# Redesigning an antibody Fv against a BON domain protein

The target was a BON domain-containing protein from Micromonospora: MVLPWPFPDDDARPSEPSPTPPGNDDRRIAAEVTQRLNGNRLTRRQRIVVEVQNRVVILGGTVESPDVRLTAGELAWGVHGVADVCNTLRLTNRQRPRR

The starting antibody Fv had this sequence: VH: QVQLQQSDAELVKPGASVKISCKASGYDFTLHSIHWAKQKPEQGLEWIGYIDLVLDFIKYNEKFKGKATLTADKSSSTAYMQLNSLTSEDSAVYFCKRERPDHWGQGTTLTVSS VL: DIQMTQSPASLSVSVGETVTITCRASENINKFLAWYQQKQGKSPQLLVYAADILADGVPSRFSGSGSGTQYSLKINSLQSEDFGSYYCQHDYSYPWTFGGGTRLEIK

Backbone model:
């Protein structure tokens, strides 16, 4: 039973224009992808940068292993509204063979 | 229009090797991975492994280490899978697939017969 | 390896009926689950990914659901083109594994 609800700032806030589709979808997708990456044990401590443009998720940065890169791509695809994923993640230098 | 075109069906003798090709078109081959799967008649599907063309990295399902060798030629946008020391247990349809969004090759039937 | 237990193995149903196919994973796969349709002699075609997202071009009579270890594919108002084989697959960790398949036949 949860009754202390809603809080004054919810009720008292001036109505802003609702976020509209182009920017709203991309911002929501970016937030959800980031949340999924932070909640997954393989990806949460990685240096992954998420950008979203026109529902295309761009994953950049470095990861410790190829399995992490694969998982990050799948996490991004699992967000509603994603049209494509550009997975440009690379391995950190410690994961690559030395020359 | 992404397309993965696989090489033709093969009929081979036990003990031989075969190399199945998967030619990609309609996208930047070097920015994706190619996955390979095996389907035996009246059995399910199994993943063999993948080649990640961004990282130049290959991952195998442990069941197929030593049996399968994955390679790619970026200049021809073609992935390859070689199967060695063939037995009748290797008779199957083999598929290549690009990572999402999904695109599958049409399949290559391998028949290993004495 | 994560095991996918798919049921039923086969169904015989009539056009217009509603069917549900289930998959159970041997451990939590956190909605990393896809459903494929395969017609005889063809490659698999993606229907659903991430447990509940319809792939492009898939009719809305298909729907996926589930979380944790339990997942379902539902087909409402079954059409003649829906007969064939169905597979679930997790993509939570490598190796990815498929369920044993469900063969959907005309009654």
């Amino acid at each position: 039973m949860v009754l202390p609800w809603p809080f004054p700032d919810d009720d008292a806030r001036p109505s802003e224009p609702s976020p509209t589709p182009p920017g709203n979808d991309d911002r929501r997708i970016a937030a959800e992808v980031t949340q999924r990456l932070n909640g997954n044990r393989l990806t949460r401590r990685q240096r992954i940068v998420v950008e979203v443009q026109n529902r295309v998720v761009i994953l950049g940065g470095t990861v410790e292993s190829p399995d992490v890169r694969l998982t990050a791509g799948e996490l991004a695809w699992g967000v509603h509204g994603v049209a494509d994923v550009c997975n440009t993640l690379r391995l950190t230098n410690r994961q690559r063979p030395r020359r | 229009q992404v397309q993965l075109q696989q090489s033709d069906a093969e009929l081979v003798k036990p003990g031989a090797s075969v190399k199945i090709s998967c030619k990609a078109s309609g996208y930047d081959f070097t920015l994706h991975s190619i996955h390979w799967a095996k389907q035996k008649p009246e059995q399910g599907l199994e993943w063999i492994g993948y080649i990640d063309l961004v990282l130049d990295f290959i991952k195998y399902n442990e069941k197929f280490k030593g049996k399968a060798t994955l390679t790619a030629d970026k200049s021809s946008s073609t992935a390859y899978m070689q199967l060695n020391s063939l037995t009748s247990e290797d008779s199957a349809v083999y598929f290549c697939k690009r990572e999402r969004p999904d695109h599958w090759g049409q399949g290559t039937t391998l028949t290993v017969s004495s | 390896d994560i095991q996918m237990t798919q049921s039923p193995a086969s169904l015989s149903v009539s056009v217009g009926e509603t069917v549900t196919i289930t998959c159970r994973a041997s451990e939590n796969i956190n909605k990393f689950l896809a459903w494929y349709q395969q017609k005889q002699g063809k490659s698999p075609q993606l229907l659903v990914y991430a447990a509940d997202i319809l792939a492009d071009g898939v009719p809305s009579r298909f729907s996926g659901s589930g979380s944790g270890t339990q997942y379902s594919l539902k087909i409402n108002s079954l059409q003649s083109e829906d007969f064939g084989s169905y597979y679930c697959q997790h993509d939570y960790s490598y190796p990815w594994t498929f369920g044993g398949g469900t063969r959907l036949e005309i009654k």

The site centered on a helical stretch of the target, where charged Asp67, Arg69 and Glu74 lay among Pro66, Leu70 and Trp77, with loop residues His80, Arg90 and Leu91 nearby. Antibody residues are marked HC (heavy chain) or LC (light chain) and numbered sequentially along each chain; unmarked residues are the target's.

All structures and binding effects came from computer modelling, not experiment. Each step was made on, and compared with, the best design so far, called the template.

## 1. HC D52Q/P101E

HC Asp52 formed a salt bridge with Arg69, and HC Pro101 rested against Trp77. The variant was predicted to bind more weakly and had no reliable pose. Losing a charge pair, a nonpolar contact or both may have been responsible.

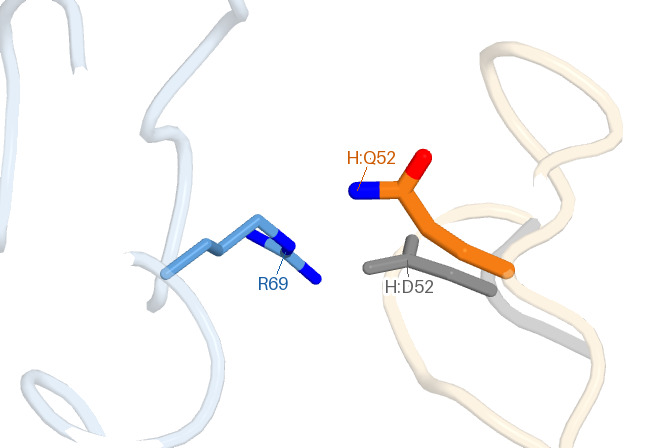
HC D52Q near Arg69, laid onto the template's pose, with the old side chain gray, the new one orange and target residues blue. Here and below, any dashes link polar atoms that lie close in one sampled model; the discussion ignores those that don't recur across predictions.

## 2. HC R100I and LC F32N

HC Arg100 paired with Glu74 and touched Trp77, while LC Phe32 covered Thr71, Glu74 and Leu75. Predicted binding was weaker, again without a dependable pose. Isoleucine cannot make a salt bridge, and asparagine offers much less nonpolar surface than phenylalanine.

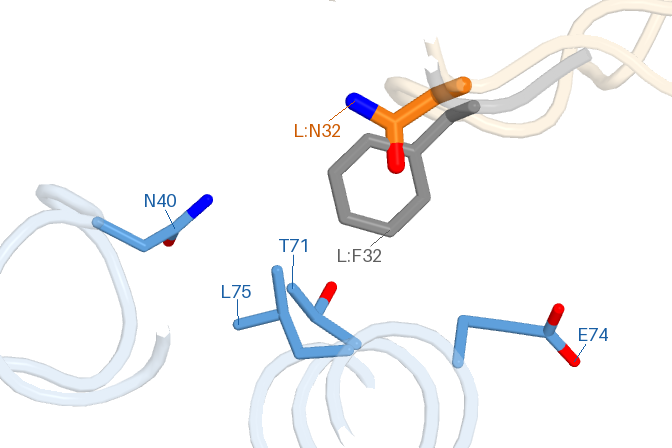
LC F32N laid onto the template's pose, with Asn40, Thr71, Glu74 and Leu75.

## 3. HC E99Y and LC D91S

HC Glu99 only grazed Arg69, and LC Asp91 pressed against the similarly charged Glu74. This variant was predicted to bind far more tightly and became the template. HC Tyr99 and LC Ser91 both hydrogen-bonded to Glu74, with the tyrosine also packing against it. Replacing repulsion with hydrogen bonds probably helped, though neither change was tested alone.

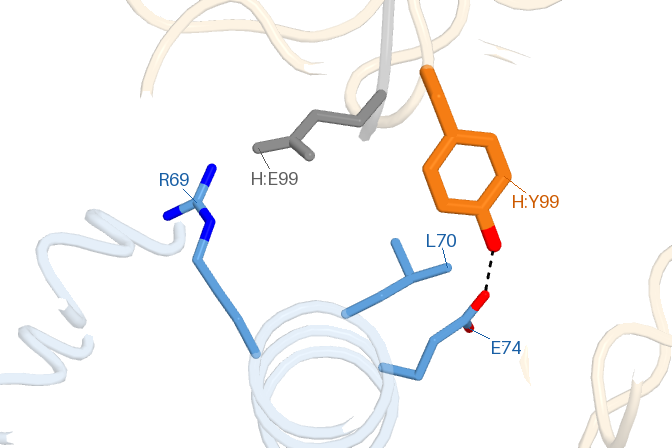
HC E99Y with Arg69, Leu70 and Glu74.

## 4. HC Y99D and LC W96Y

HC Tyr99 hydrogen-bonded to Glu74, and LC Trp96 lay against Leu70. Predicted binding was about the same, so the template stayed. HC Asp99 made no lasting contact, and LC Tyr96 scarcely reached Leu70. This tolerance hinted that the previous gain owed more to removing LC Asp91 than to adding the tyrosine.

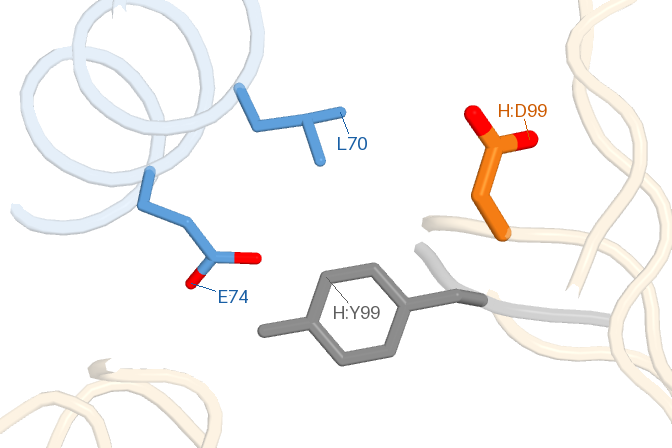
HC Y99D with Leu70 and Glu74.

## 5. HC D52A/R100N

HC Asp52 held its salt bridge to Arg69, while HC Arg100 now only packed against Trp77. The pair was predicted to bind far more weakly, and no trustworthy pose emerged. Alanine cannot balance arginine's charge, and the shorter asparagine may have covered Trp77 poorly.

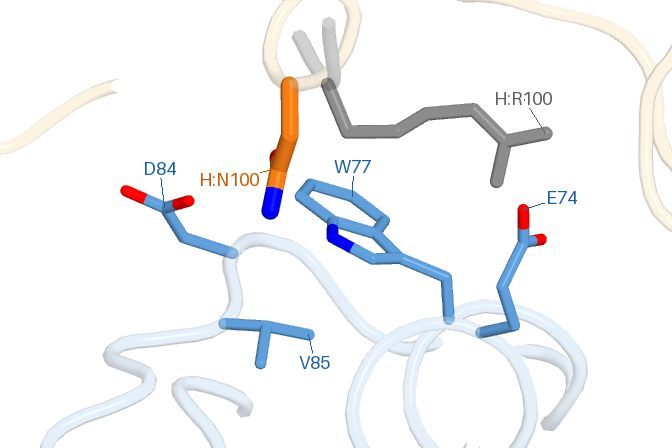
HC R100N laid onto the template's pose, with Glu74, Trp77, Asp84 and Val85.

## 6. HC L55Y/P101L

HC Leu55 nestled among Pro66, Arg69 and Leu91, and HC Pro101 touched Trp77. The model predicted much weaker binding. The pose shifted, leaving HC Tyr55 against Arg69 alone and HC Leu101 without a steady partner. New contacts formed with Arg36, Gly39 and Asp67, but the HC Tyr99 bond to Glu74 disappeared. The larger side chains may not have fitted the original arrangement.

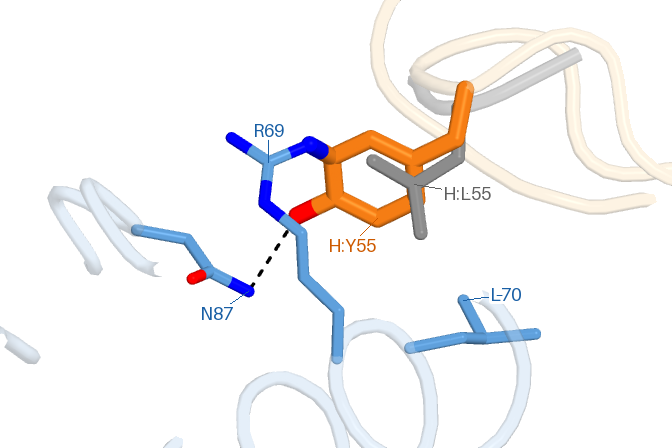
HC L55Y with Arg69, Leu70 and Asn87, the template laid onto the new pose.

## 7. HC L55Q and LC I53T

HC Leu55 sat against Pro66, Arg69 and Leu91, while LC Ile53 met Gly78 and His80. Binding was predicted to be far weaker, with the pose unresolved. Both replacements were more polar, plausibly weakening the packing at opposite ends of the site.

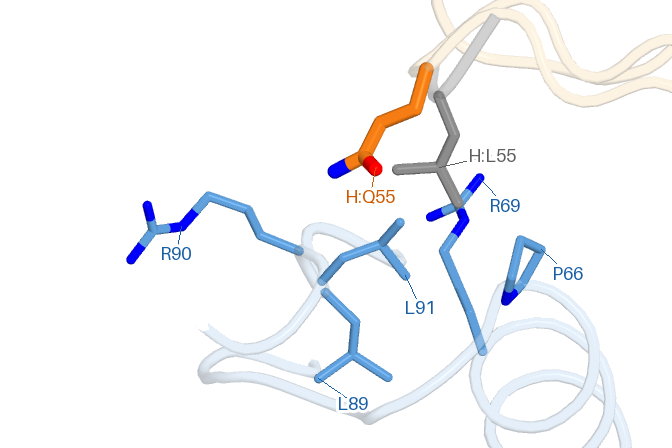
HC L55Q laid onto the template's pose, with Pro66, Arg69, Leu89, Arg90 and Leu91.

## 8. HC L55W and LC F32N

The changes replaced HC Leu55, beside Pro66, Arg69 and Leu91, and LC Phe32, over Thr71, Glu74 and Leu75. This design was predicted to bind much more weakly and could not be placed reliably. Tryptophan may have been too bulky, but LC F32N had also accompanied weakening in step 2.

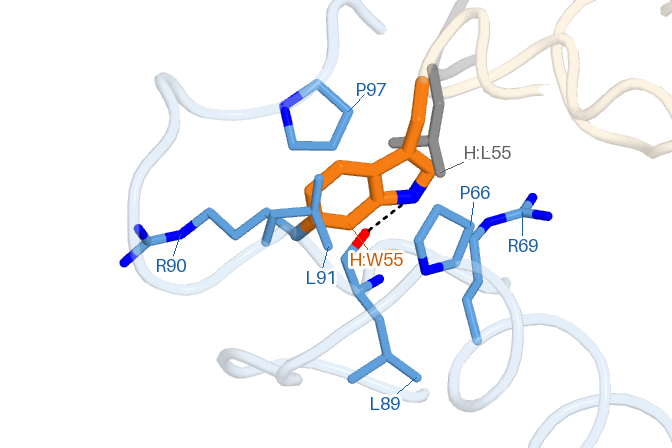
HC L55W with Pro66, Arg69, Leu89, Arg90, Leu91 and Pro97.

## 9. HC R100H/P101L

HC Arg100 and HC Pro101 both leaned on Trp77. Their replacement weakened predicted binding. In a shifted pose, HC His100 touched Trp77 and hydrogen-bonded to Glu74, but HC Leu101 again found no steady contact. Proline's packing, or its restraint of the loop backbone, may have outweighed the new bond.

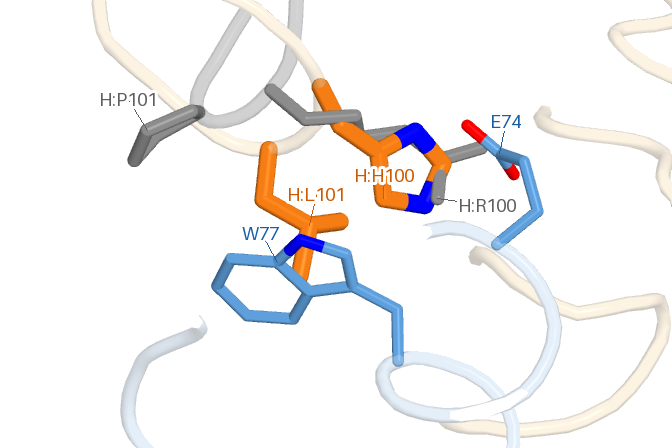
HC R100H/P101L with Glu74 and Trp77.

## 10. HC L55Y and LC Y49E

HC Leu55 contacted Pro66, Arg69 and Leu91, and the framework residue LC Tyr49 packed against Trp77. The variant was predicted to bind far more weakly. It adopted a different pose, with HC Tyr55 at Ala30, Ala31 and the Val50 backbone, and LC Glu49 salt-bridged to Arg44. These contacts apparently could not replace the original packing.

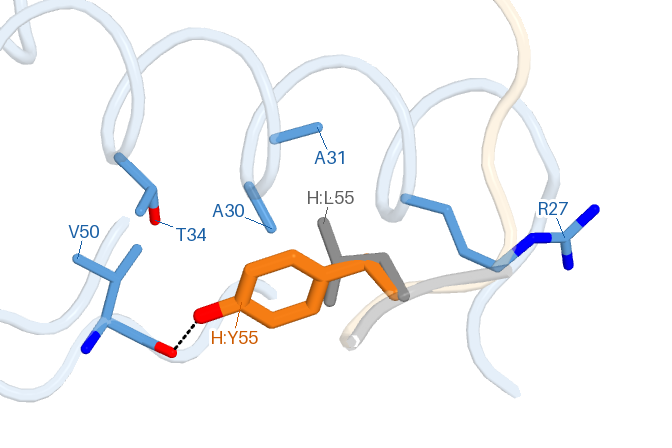
HC L55Y with Arg27, Ala30, Ala31, Thr34 and Val50, the template laid onto the new pose.

## 11. HC S33Y and LC S91N

HC Ser33 had no consistent target contact, and LC Ser91 hydrogen-bonded to Glu74. Much tighter binding was predicted, making this the new template. HC Tyr33 reached Leu70 and LC Asn91 kept the Glu74 bond, although LC Phe32 lost Thr71 and Leu75. Covering more of the nonpolar Leu70 plausibly helped, but the asparagine may also have contributed.

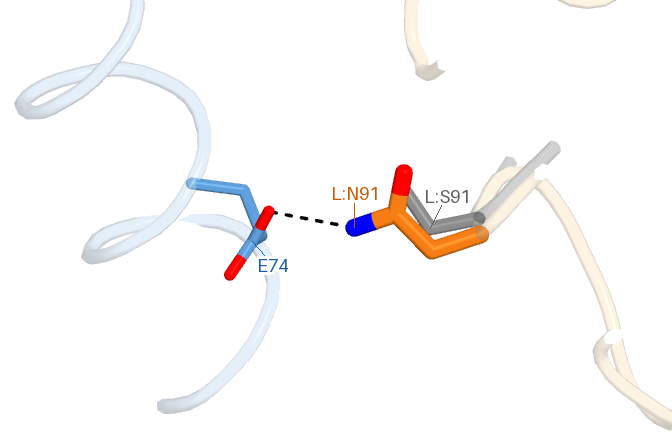
LC S91N with Glu74.

## 12. HC Y33N and LC I53K

HC Tyr33 covered Leu70, and LC Ile53 touched Gly78 and His80. The result was predicted to bind far more weakly. As the pose shifted, HC Asn33 hydrogen-bonded to Arg69, and LC Lys53 kept Gly78 but approached the positive Arg36. Lost packing and charge repulsion likely outweighed the gains, which included a restored salt bridge from HC Arg100 to Glu74.

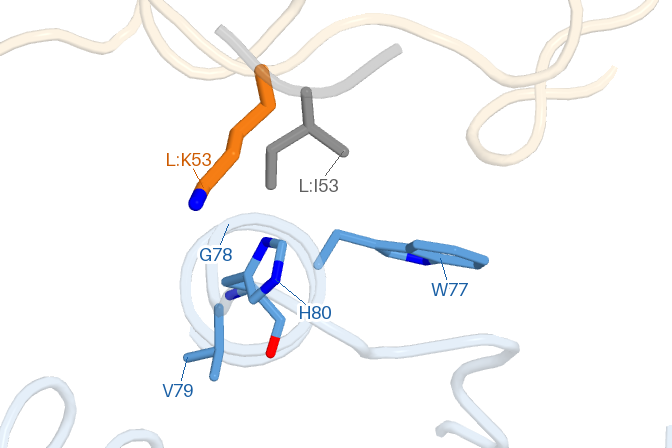
LC I53K with Trp77, Gly78, Val79 and His80.

## 13. HC Y33W/P101Q

HC Tyr33 lay on Leu70, and HC Pro101 on Trp77. Predicted binding was much weaker, and the pose was uncertain. The larger ring may have crowded the interface, although every earlier variant lacking this proline had also fared worse.

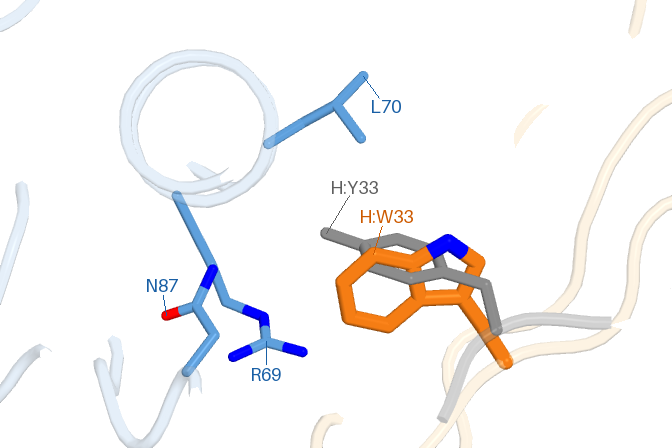
HC Y33W laid onto the template's pose, with Arg69, Leu70 and Asn87.

## 14. HC Y99R and LC A50S

HC Tyr99 hydrogen-bonded to Glu74, while LC Ala50 only brushed Gly78. Predicted binding was essentially unchanged, and the template was kept. HC Arg99 formed a salt bridge with Glu74, LC Ser50 stayed marginal, and LC Phe32 traded Glu74 for Leu75. As in step 4, HC position 99 seemed permissive.

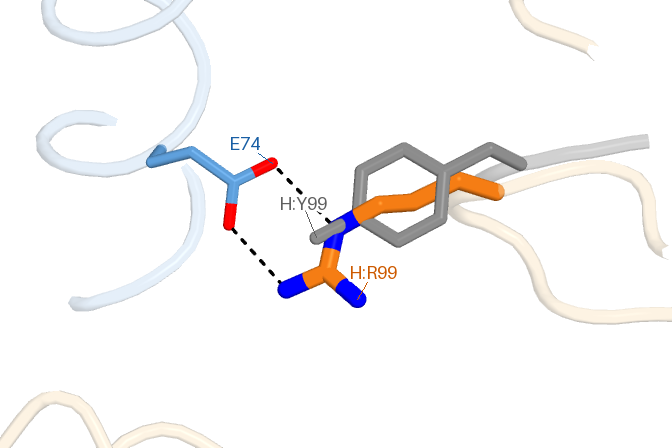
HC Y99R with Glu74.

## 15. HC V54Q and LC Y49W

HC Val54 packed against Arg69 and Arg90, its backbone hydrogen-bonding to the latter, and LC Tyr49 met Trp77. The variant was predicted to bind far more weakly. HC Gln54 hydrogen-bonded to Arg69 but lost Arg90, while LC Trp49 kept Trp77 and bonded to its backbone. Losing Arg90 may have mattered, though the contacts did not clearly explain so large a drop.

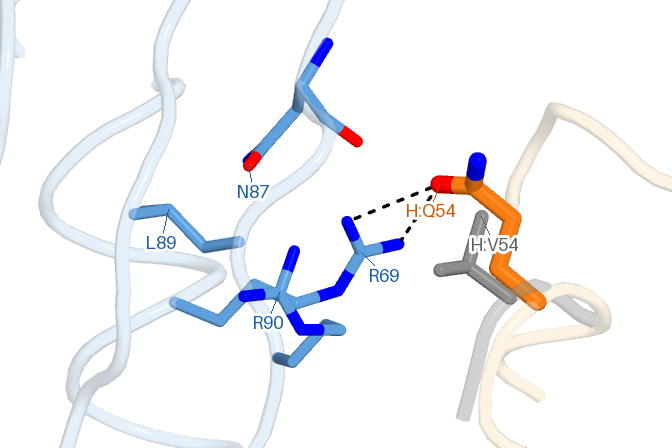
HC V54Q with Arg69, Asn87, Leu89 and Arg90.

## The final design and what the target wants

The best design came from step 11 and carried HC S33Y/E99Y and LC D91N. It had a confidently modelled interface and was predicted to bind far more tightly than the start.

Final sequence: VH: QVQLQQSDAELVKPGASVKISCKASGYDFTLHYIHWAKQKPEQGLEWIGYIDLVLDFIKYNEKFKGKATLTADKSSSTAYMQLNSLTSEDSAVYFCKRYRPDHWGQGTTLTVSS VL: DIQMTQSPASLSVSVGETVTITCRASENINKFLAWYQQKQGKSPQLLVYAADILADGVPSRFSGSGSGTQYSLKINSLQSEDFGSYYCQHNYSYPWTFGGGTRLEIK

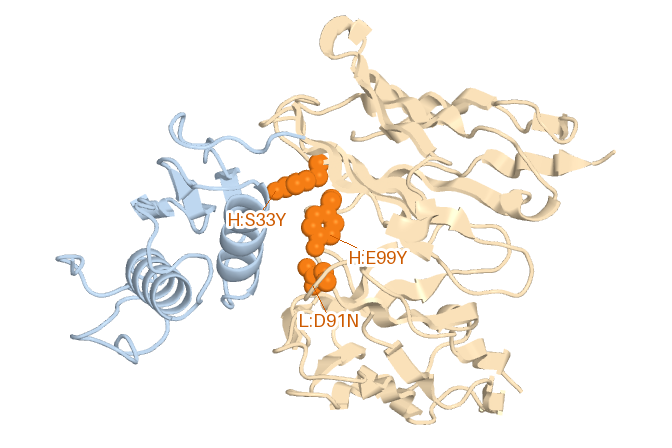
The final complex, with the target pale blue, the antibody pale orange and side chains differing from the start as orange spheres.

The predictions favored aromatic cover for Leu70, from HC Tyr33, HC Tyr50 and LC Trp96, and a neutral hydrogen-bonding partner for Glu74 at LC position 91. They favored keeping acidic HC Asp52 opposite Arg69, with compact nonpolar HC Val54 and HC Leu55 against the patch formed by Pro66, Arg69, Arg90 and Leu91. At the other end, HC Arg100, HC Pro101 and LC Tyr49 packed around Trp77, LC Ile53 covered Gly78 and His80, and LC Phe32 lay on Glu74. HC position 99 tolerated aromatic, acidic and basic side chains.

The predictions disfavored an acid at LC position 91, bulky or polar replacements for HC Leu55, loss of HC Pro101, and trading established packing for new polar contacts. Because changes always came in pairs, each single-position preference remained an inference.